The starting design is a 94-residue minibinder aimed at RsmD, a 16S rRNA (guanine(966)-N(2))-methyltransferase from Erysipelothrix sp.

Target sequence: MRIIAGKHRSRQLESVPSDKTRPTLDQVKESLFQRIGPFFEGGTLLDLFAGSGSIGLEALSRGMERVTMVDQQRRAIETIKKNVSALAEDDNVRIMAMPYQKAISLLSKEEQTFDYIYLDPPYDFGKYGELLAQVVGLLKEDGIVLLELSEEQSSIENDLELADVYRYRNATIYKFVKRTAASN

Starting binder: SDFDDNDFTLEGIARRIRRYVRFLIKIGVPLSEKTLEEIEKALEEAEKKGESAVELIEKIIKILELFANLGNEMIEDFIKWLKDLKERVKEALQ

This is the structural model for those sequences.
């Protein structure tokens, strides 16, 4: 997999050596960032299931200021560290080697908030509404949550507003935003 | 900042184009003074006259093709993005 655009354009990223890790396809990443960017003037991103760090590193390449990457798998953390160091982004990445619930708890205690929250949970995660509820406190007022699933869901009960759905051959990305104060 | 990727108004499109140009300048892509002047002139004229977002995008593409350093990968990517953006705007208006 590679960085598609920005200051690290065409740089190769190492993949996590595991049959349980499904990297976002370069085509999906290209299309997503073309919609939500293509470039950023600062901002912060949280990647709760970071894998290789591909999404966060793409965002940094495109002008994001800071990224927090969370993963509990040792091989994922090792891969993230290699990729971050290879791109010289060490000062702009916070790596949290822990389960996602612990990361949410720590970030909440620190009163951290993000412009973007990216969620690519494991295939059989199943509790997407609860996941959305857990991250809402970490979302800036104007922030967006991006939930990547391999299979489209008929509905996901939550307190956020579904603002868009991006459909790809092997993935569906749901865009959620905070509800406005006056629901019309 | 402005994170609404569905803002296909003239103002929204102009804002995204200006952001793209600022990013290219920040990372050192060589855009001539003439190219930058023509881009800003097109943006200001479109906003003043109320041109369509599609018309603005087409003007920016032409400016890049006429005045920019063709063969630069970042300039070619900008043109490619503008072409895709134009098609997305057209689809949103259907």
């Amino acid at each position: 997999m590679r960085i598609i655009a920005g200051k690290h354009r065409s740089r190769q990223l190492e993949s996590v050596p595991s049959d349980k890790t499904r990297p976002t396809l370069d085509q999906v990443k290209e299309s997503l960032f073309q919609r939500i960017g293509p470039f950023f003037e600062g901002g912060t991103l949280l990647d709760l299931f970071a894998g290789s760090g591909s999404i966060g590193l793409e965002a940094l390449s495109r002008g994001m200021e800071r990224v927090t990457m969370v993963d509990q798998q040792r091989r994922a953390i090792e891969t993230i560290k290699k990729n971050v160091s290879a791109l010289a982004e060490d000062d702009n990445v916070r790596i949290m080697a822990m389960p996602y619930q612990k990361a949410i708890s720590l970030l909440s205690k620190e009163e951290q908030t993000f412009d973007y929250i990216y969620l690519d949970p494991p295939y059989d995660f199943g509790k997407y509404g609860e996941l959305l509820a857990q991250v809402v406190g970490l979302l800036k007022e104007d922030g967006i949550v991006l939930l990547e699933l391999s299979e489209e869901q008929s509905s996901i009960e939550n307190d956020l507003e579904l603002a868009d759905v991006y459909r790809y051959r092997n993935a569906t990305i749901y865009k959620f935003v905070k509800r406005t104060a006056a629901s019309n | 900042s402005d994170f609404d990727d569905n803002d296909f108004t003239l103002e929204g499109i102009a804002r995204r184009i200006r952001r793209y140009v600022r990013f290219l300048i920040k990372i050192g892509v060589p855009l001539s003074e003439k190219t930058l002047e023509e881009i800003e002139k097109a943006l200001e004229e479109a906003e003043k006259k109320g041109e369509s977002a599609v018309e603005l995008i087409e003007k920016i593409i032409k400016i890049l093709e006429l005045f920019a350093n063709l063969g630069n990968e970042m300039i070619e990517d900008f043109i490619k993005w503008l072409k895709d953006l134009k098609e997305r705007v057209k689809e949103a208006l259907q």

Nothing here has been measured: the structures and all effects on binding are computed.

The binder's first helix lays Tyr20 and Phe23 against a target loop containing Pro38 and Phe39, while Arg19 and Arg22 pair with the target's Glu41. From its fourth helix, Glu73 and Asp77 form salt bridges with the target's Arg9, and Trp81 rests on the target's Gln34 and Pro38. Its N-terminal loop reaches the target's Tyr116 and Lys175. Each new design alters the working design, meaning the best one so far.

## Design 1: Tyr20Trp/Phe23Asp

Together, Tyr20Trp/Phe23Asp make a far poorer predicted binder. Both original rings in the first helix touch the target's Phe39, and with one enlarged and the other replaced by a charge, no reliable pose emerges. Their separate effects are unresolved here.

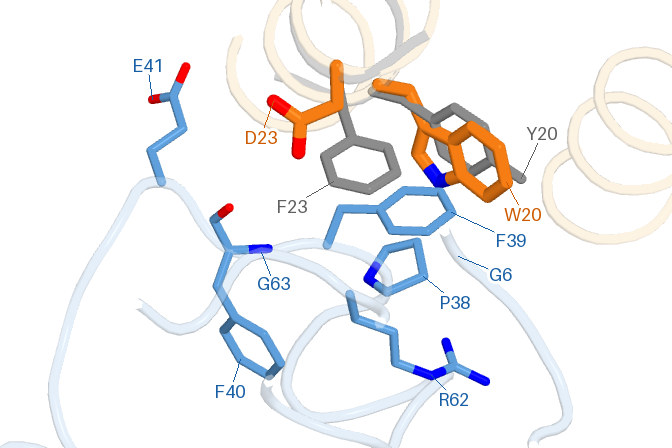
Tyr20Trp/Phe23Asp laid onto the earlier pose near the target's Pro38 and Phe39, with old side chains gray, new ones orange and target residues blue. In every panel, a dashed line is a polar contact in that particular model; the text goes by what most predictions agree on, which may be fewer bonds.

## Design 2: Phe23Arg

With Phe23Arg, predicted affinity falls sharply. Phenylalanine lies against the target's Gly6, Phe39 and Arg62, whereas the arginine variant cannot be placed with confidence. A positive charge probably suits neither the nonpolar contacts nor the neighboring target arginine.

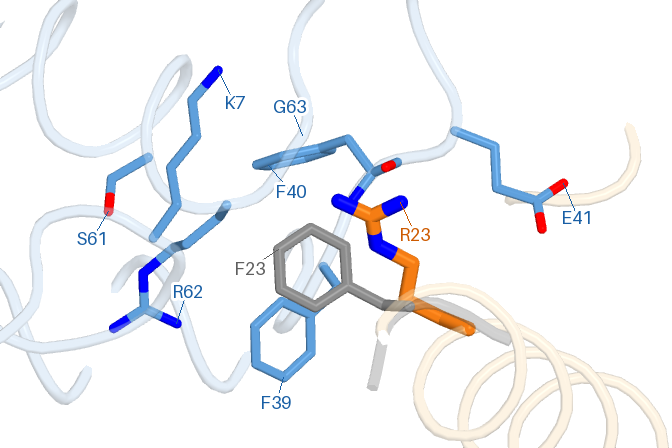
Phe23Arg near the target's Phe39, Arg62 and Gly63.

## Design 3: Asp2Gln

Asp2Gln is predicted to boost binding and gives a new working design. Neither residue holds a steady target contact from this N-terminal position, so the benefit may be indirect. Elsewhere, the binder's Ser1 meets the target's Asp142, and its Arg16 hydrogen-bonds to the backbone of the target's Arg35 and Gly37. The binder's Arg19 loses its salt bridge.

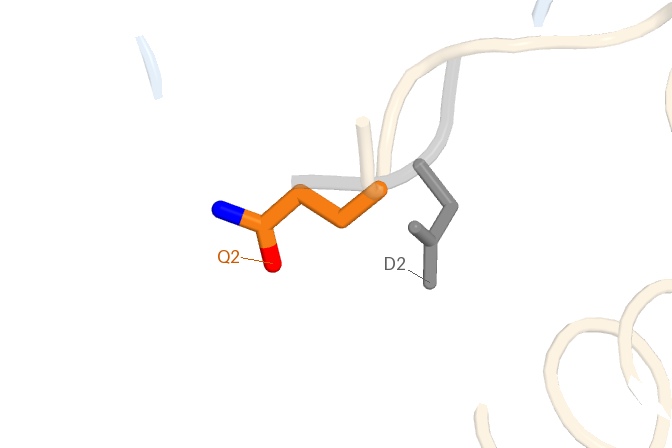
Asp2Gln, with no target residue close enough to be drawn.

## Design 4: Phe23Asp

Phe23Asp alone is expected to give a much weaker binder. The ring's contacts, now including the target's Gly63, give way to an uncertain pose. Aspartate is short and costly to strip of water, which likely makes it a poor substitute even with the target's Arg62 nearby.

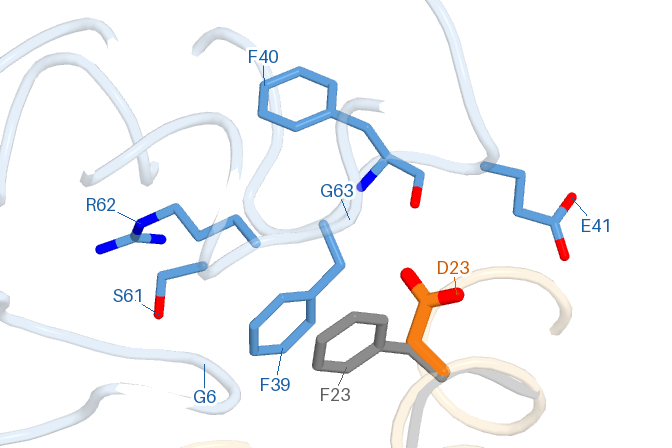
Phe23Asp laid onto the earlier pose beside the target's Gly6, Phe39 and Arg62.

## Design 5: Phe3Ile

Phe3Ile leaves predicted affinity about the same and is not carried forward. Phenylalanine touches the target's Asp115 and Tyr116, while isoleucine sits against the target's Gly37. The binder's Gln2 takes up the contact with target Asp115, suggesting that this loop can rearrange to do without the ring.

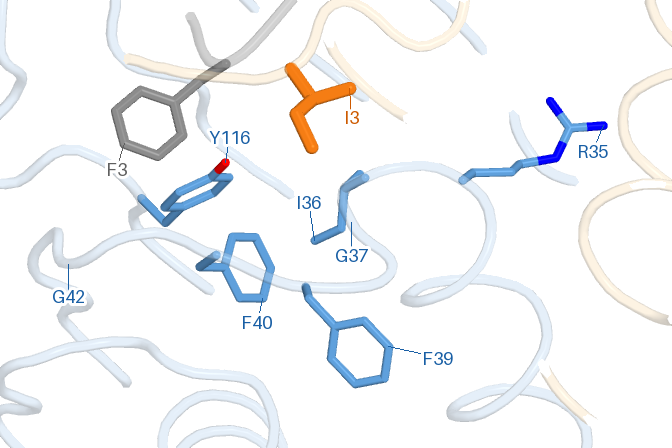
Phe3Ile among the target's Gly37, Phe40 and Tyr116.

## Design 6: Arg88His

The Arg88His design is predicted to bind more weakly. Arg88, in the fourth helix, leans on the target's Arg35 despite their like charges, and the shorter histidine makes no lasting contact. The binder's Arg16 also loses its bond to the target's Gly37. Reach and packing seem to outweigh the repulsion.

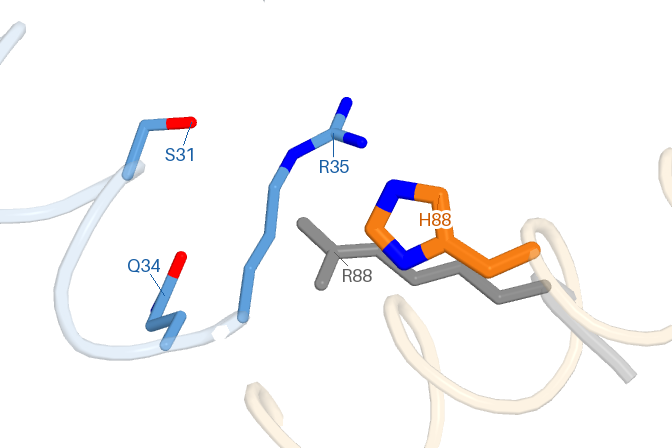
Arg88His near the target's Gln34 and Arg35.

## Design 7: Ser1His/Asp5Glu

Predicted affinity falls with Ser1His/Asp5Glu. In the N-terminal loop, histidine gives up serine's contact with the target's Asp142. Glutamate keeps aspartate's bonds to the target's Tyr166 and Lys175, but leaves target Ile36 and brings its charge close to target Asp164. The binder's Phe3 also slips off its partners. Either substitution could be responsible.

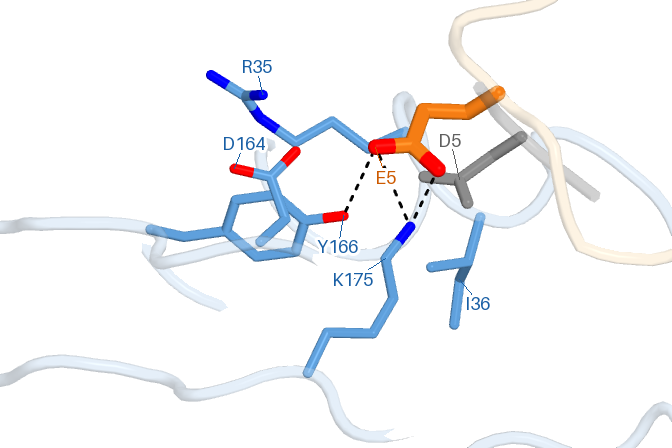
Asp5Glu beside the target's Asp164, Tyr166 and Lys175.

## Design 8: Ile27Leu

Ile27Leu yields a better predicted binder, which becomes the working design. Isoleucine, a turn beyond Phe23 in the first helix, only grazes the target's Lys7, whereas leucine settles against both Gly6 and Lys7 of that loop. Branching farther from the backbone plausibly puts its bulk within reach, and leucine also favors helices.

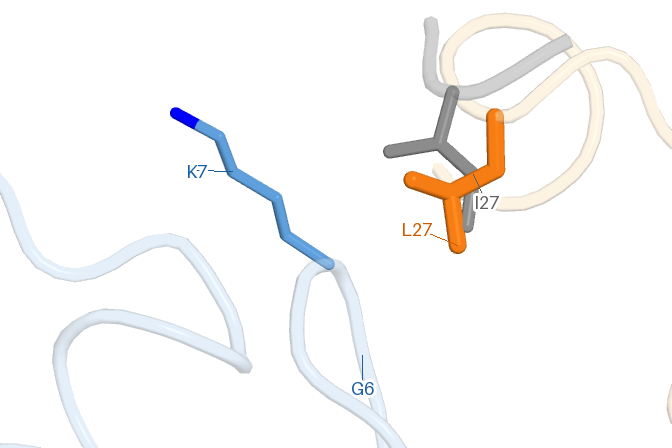
Ile27Leu beside the target's Gly6 and Lys7.

## Design 9: Phe23Arg

Repeated with Leu27 in place, Phe23Arg is again predicted to diminish binding severely. Phenylalanine covers the target's Phe39, Arg62 and Gly63, and arginine yields no dependable pose. The added packing nearby does not appear to compensate.

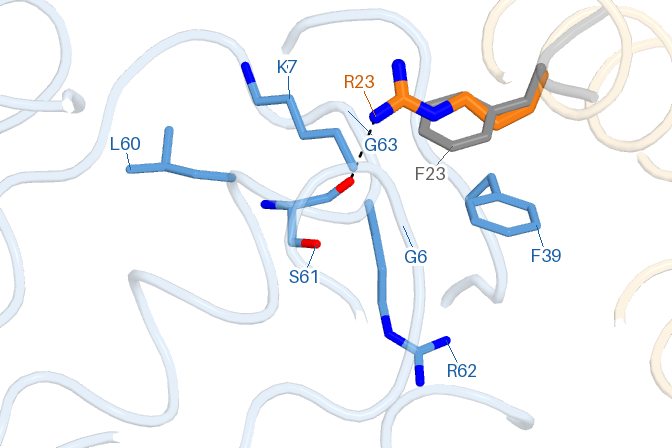
Phe23Arg near the target's Phe39, Ser61 and Arg62.

## Design 10: Asp5Gln

Asp5Gln is expected to make a weaker binder. Aspartate forms a salt bridge with the target's Lys175 and a hydrogen bond with its Tyr166. Glutamine touches the target's Ile36 and Ile144, but loses the tyrosine bond and offers the lysine only a neutral partner. The short acid seems to fit this loop better, consistent with Design 7.

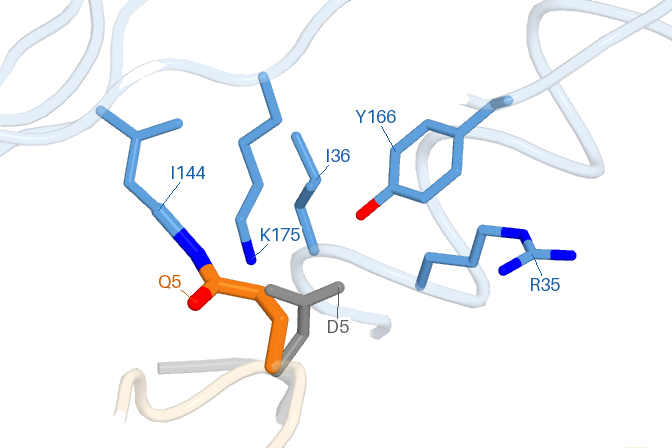
Asp5Gln among the target's Ile36, Ile144, Tyr166 and Lys175.

## Design 11: Tyr20Asn

Tyr20Asn gives a poorer predicted binder. Asparagine still touches the target's Pro38 and Phe39, and even adds a hydrogen bond to the latter's backbone. That bond probably cannot repay the loss of a broad aromatic face against nonpolar rings.

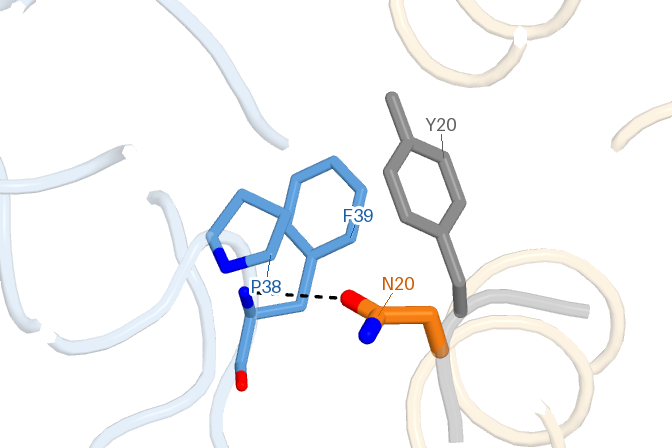
Tyr20Asn against the target's Pro38 and Phe39.

## Design 12: Asp7Glu

With Asp7Glu, the binder is predicted to bind more tightly, and this becomes the working design. Aspartate has no stable partner from this loop position, while glutamate, one carbon longer, forms a salt bridge with the target's Arg35. That seems to outweigh its closeness to the target's Asp164 and the binder's Asp5 letting go of target Arg35, Ile36 and Tyr166.

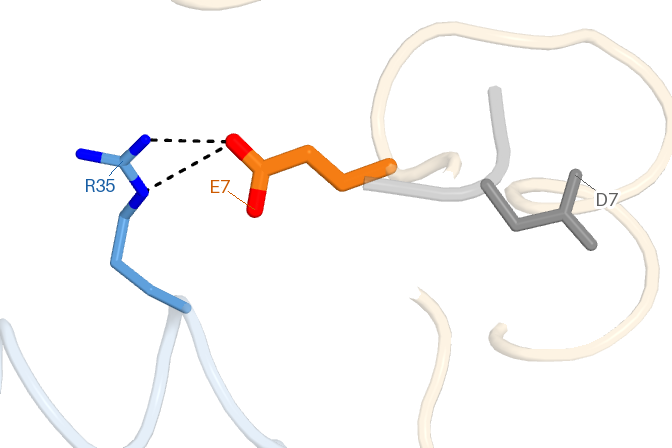
Asp7Glu beside the target's Arg35.

## Design 13: Arg16Tyr

Predicted affinity falls steeply with Arg16Tyr. From the first helix, arginine hydrogen-bonds to the backbone of the target's Arg35, and with tyrosine no trustworthy pose is found. A rigid ring presumably cannot replace a flexible hydrogen-bond donor at this target helix's end.

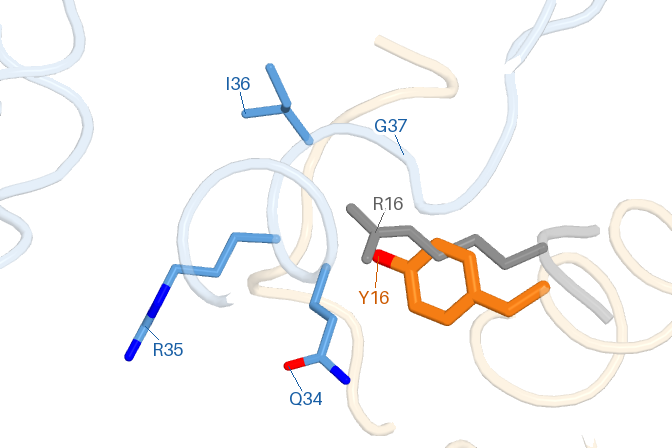
Arg16Tyr near the target's Gln34, Arg35 and Gly37.

## Design 14: Phe3Ser/Met74Glu

Phe3Ser/Met74Glu is predicted to boost binding, and both substitutions join the working design. Serine drops the contact with the target's Asp115, stays against its Tyr116 and hydrogen-bonds to the backbone of its Asp142. In the fourth helix, a methionine that merely brushes the target's Gly6 becomes a glutamate paired with the target's Arg9. The binder's Arg16 also gains backbone bonds to target Gln34 and Gly37. Neither substitution can be credited alone.

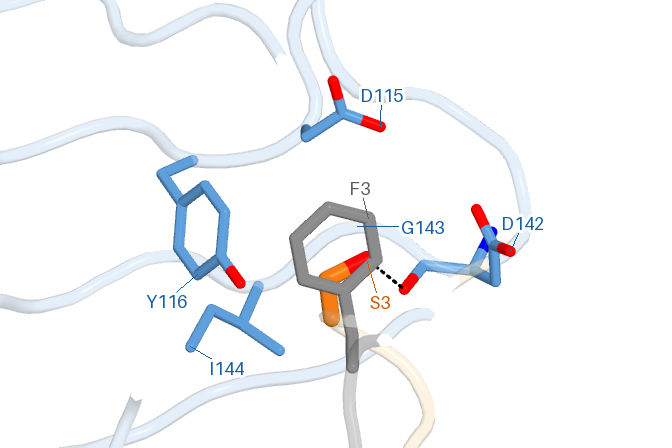
Phe3Ser near the target's Tyr116 and Asp142.

## Design 15: Phe23Trp

Phe23Trp produces a far poorer predicted binder. Tryptophan keeps the target's Phe39, Arg62 and Gly63 but loses its Gly6, and the binder's Ser1 and Gln2 shed contacts too. The larger ring may shift the whole binder, though the contacts hardly explain so large a drop.

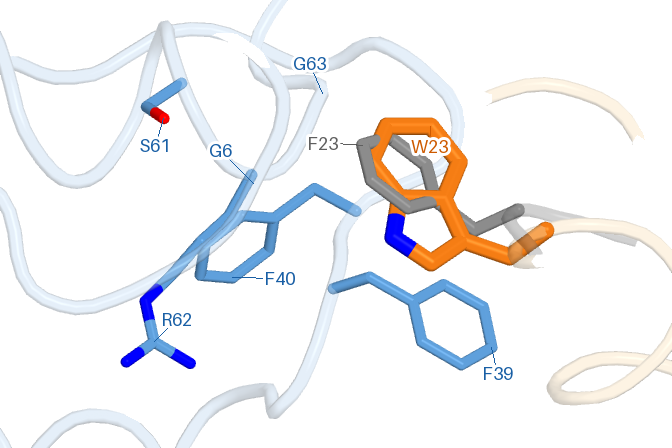
Phe23Trp among the target's Gly6, Phe39 and Arg62.

## Design 16: Phe23Tyr

Phe23Tyr is predicted to bind more weakly. Tyrosine adds a hydrogen bond to the backbone of the target's Ser61 but loses the target's Gly6, and the binder's Ser1 loses its bond to target Asp142. With the other replacements, this suggests a site that closely fits a plain, nonpolar phenyl ring.

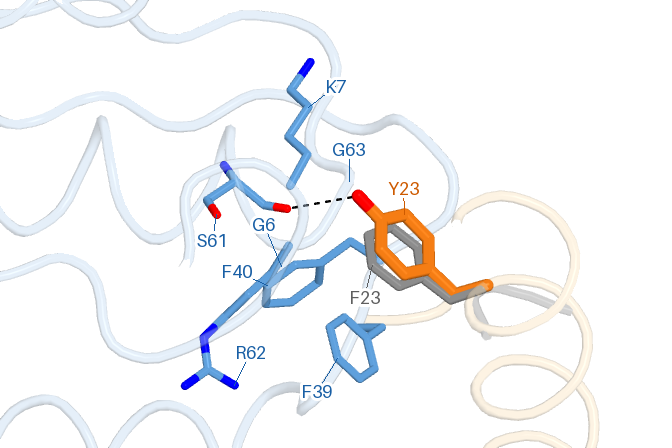
Phe23Tyr near the target's Phe39, Ser61 and Arg62.

## Design 17: Arg22Glu/Leu27Phe

Arg22Glu/Leu27Phe is expected to be a much weaker binder. Originally, these first-helix residues pair with the target's Glu41 and rest on its Lys7, respectively, but the variant has no convincing pose. Charge repulsion at the first position or crowding at the second could be the cause.

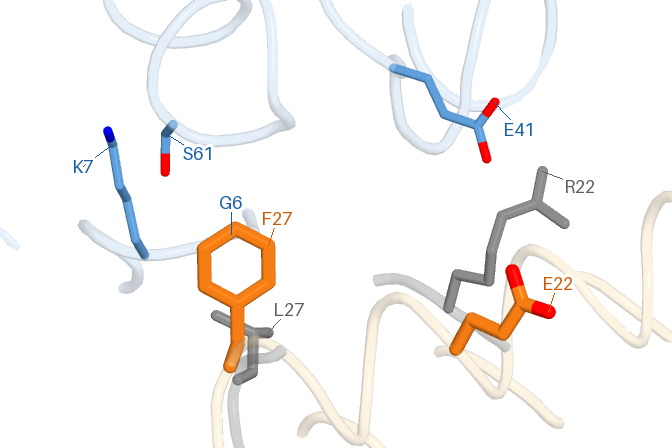
Arg22Glu/Leu27Phe near the target's Glu41 and Lys7.

## What the predictions favor

The best design overall is Design 14, a far better predicted binder than the start. It carries Asp2Gln, Phe3Ser, Asp7Glu, Ile27Leu and Met74Glu.

Final binder: SQSDDNEFTLEGIARRIRRYVRFLIKLGVPLSEKTLEEIEKALEEAEKKGESAVELIEKIIKILELFANLGNEEIEDFIKWLKDLKERVKEALQ

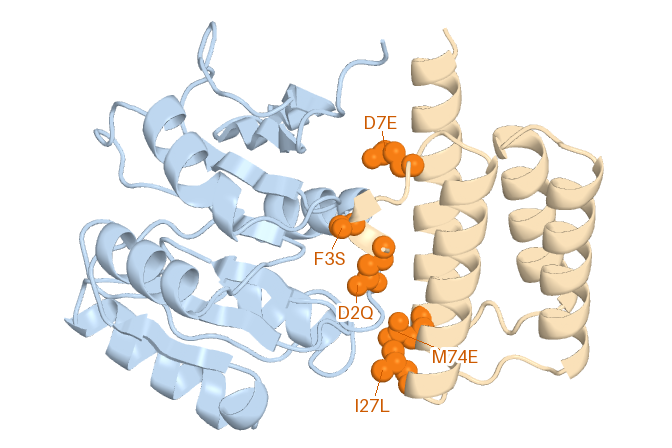
The final complex, with the target pale blue, the binder pale orange and side chains that differ from the start as orange spheres.

At the center, the predictions favor phenylalanine at binder position 23, against the target's Gly6, Phe39, Arg62 and Gly63. Beside it, they prefer tyrosine at 20 over the target's Pro38 and Phe39, and leucine at 27 on the target's Lys7.

Around that core, they favor arginine at binder position 16 for backbone hydrogen bonds, and glutamate at 7 and arginine at 88 against the target's Arg35. The best design also offers acids at 73, 74 and 77 to the target's Arg9, Arg22 to the target's Glu41, and Trp81 to the target's Gln34 and Pro38, though none of these was tested alone. Its N-terminal loop uses neutral polar residues at 1 to 3 and retains Asp5.

The predictions argue against charge or extra bulk at binder position 23, a ring at 16 and a shorter side chain at 88. At 20 and 23, a new hydrogen bond is not expected to make up for poorer packing.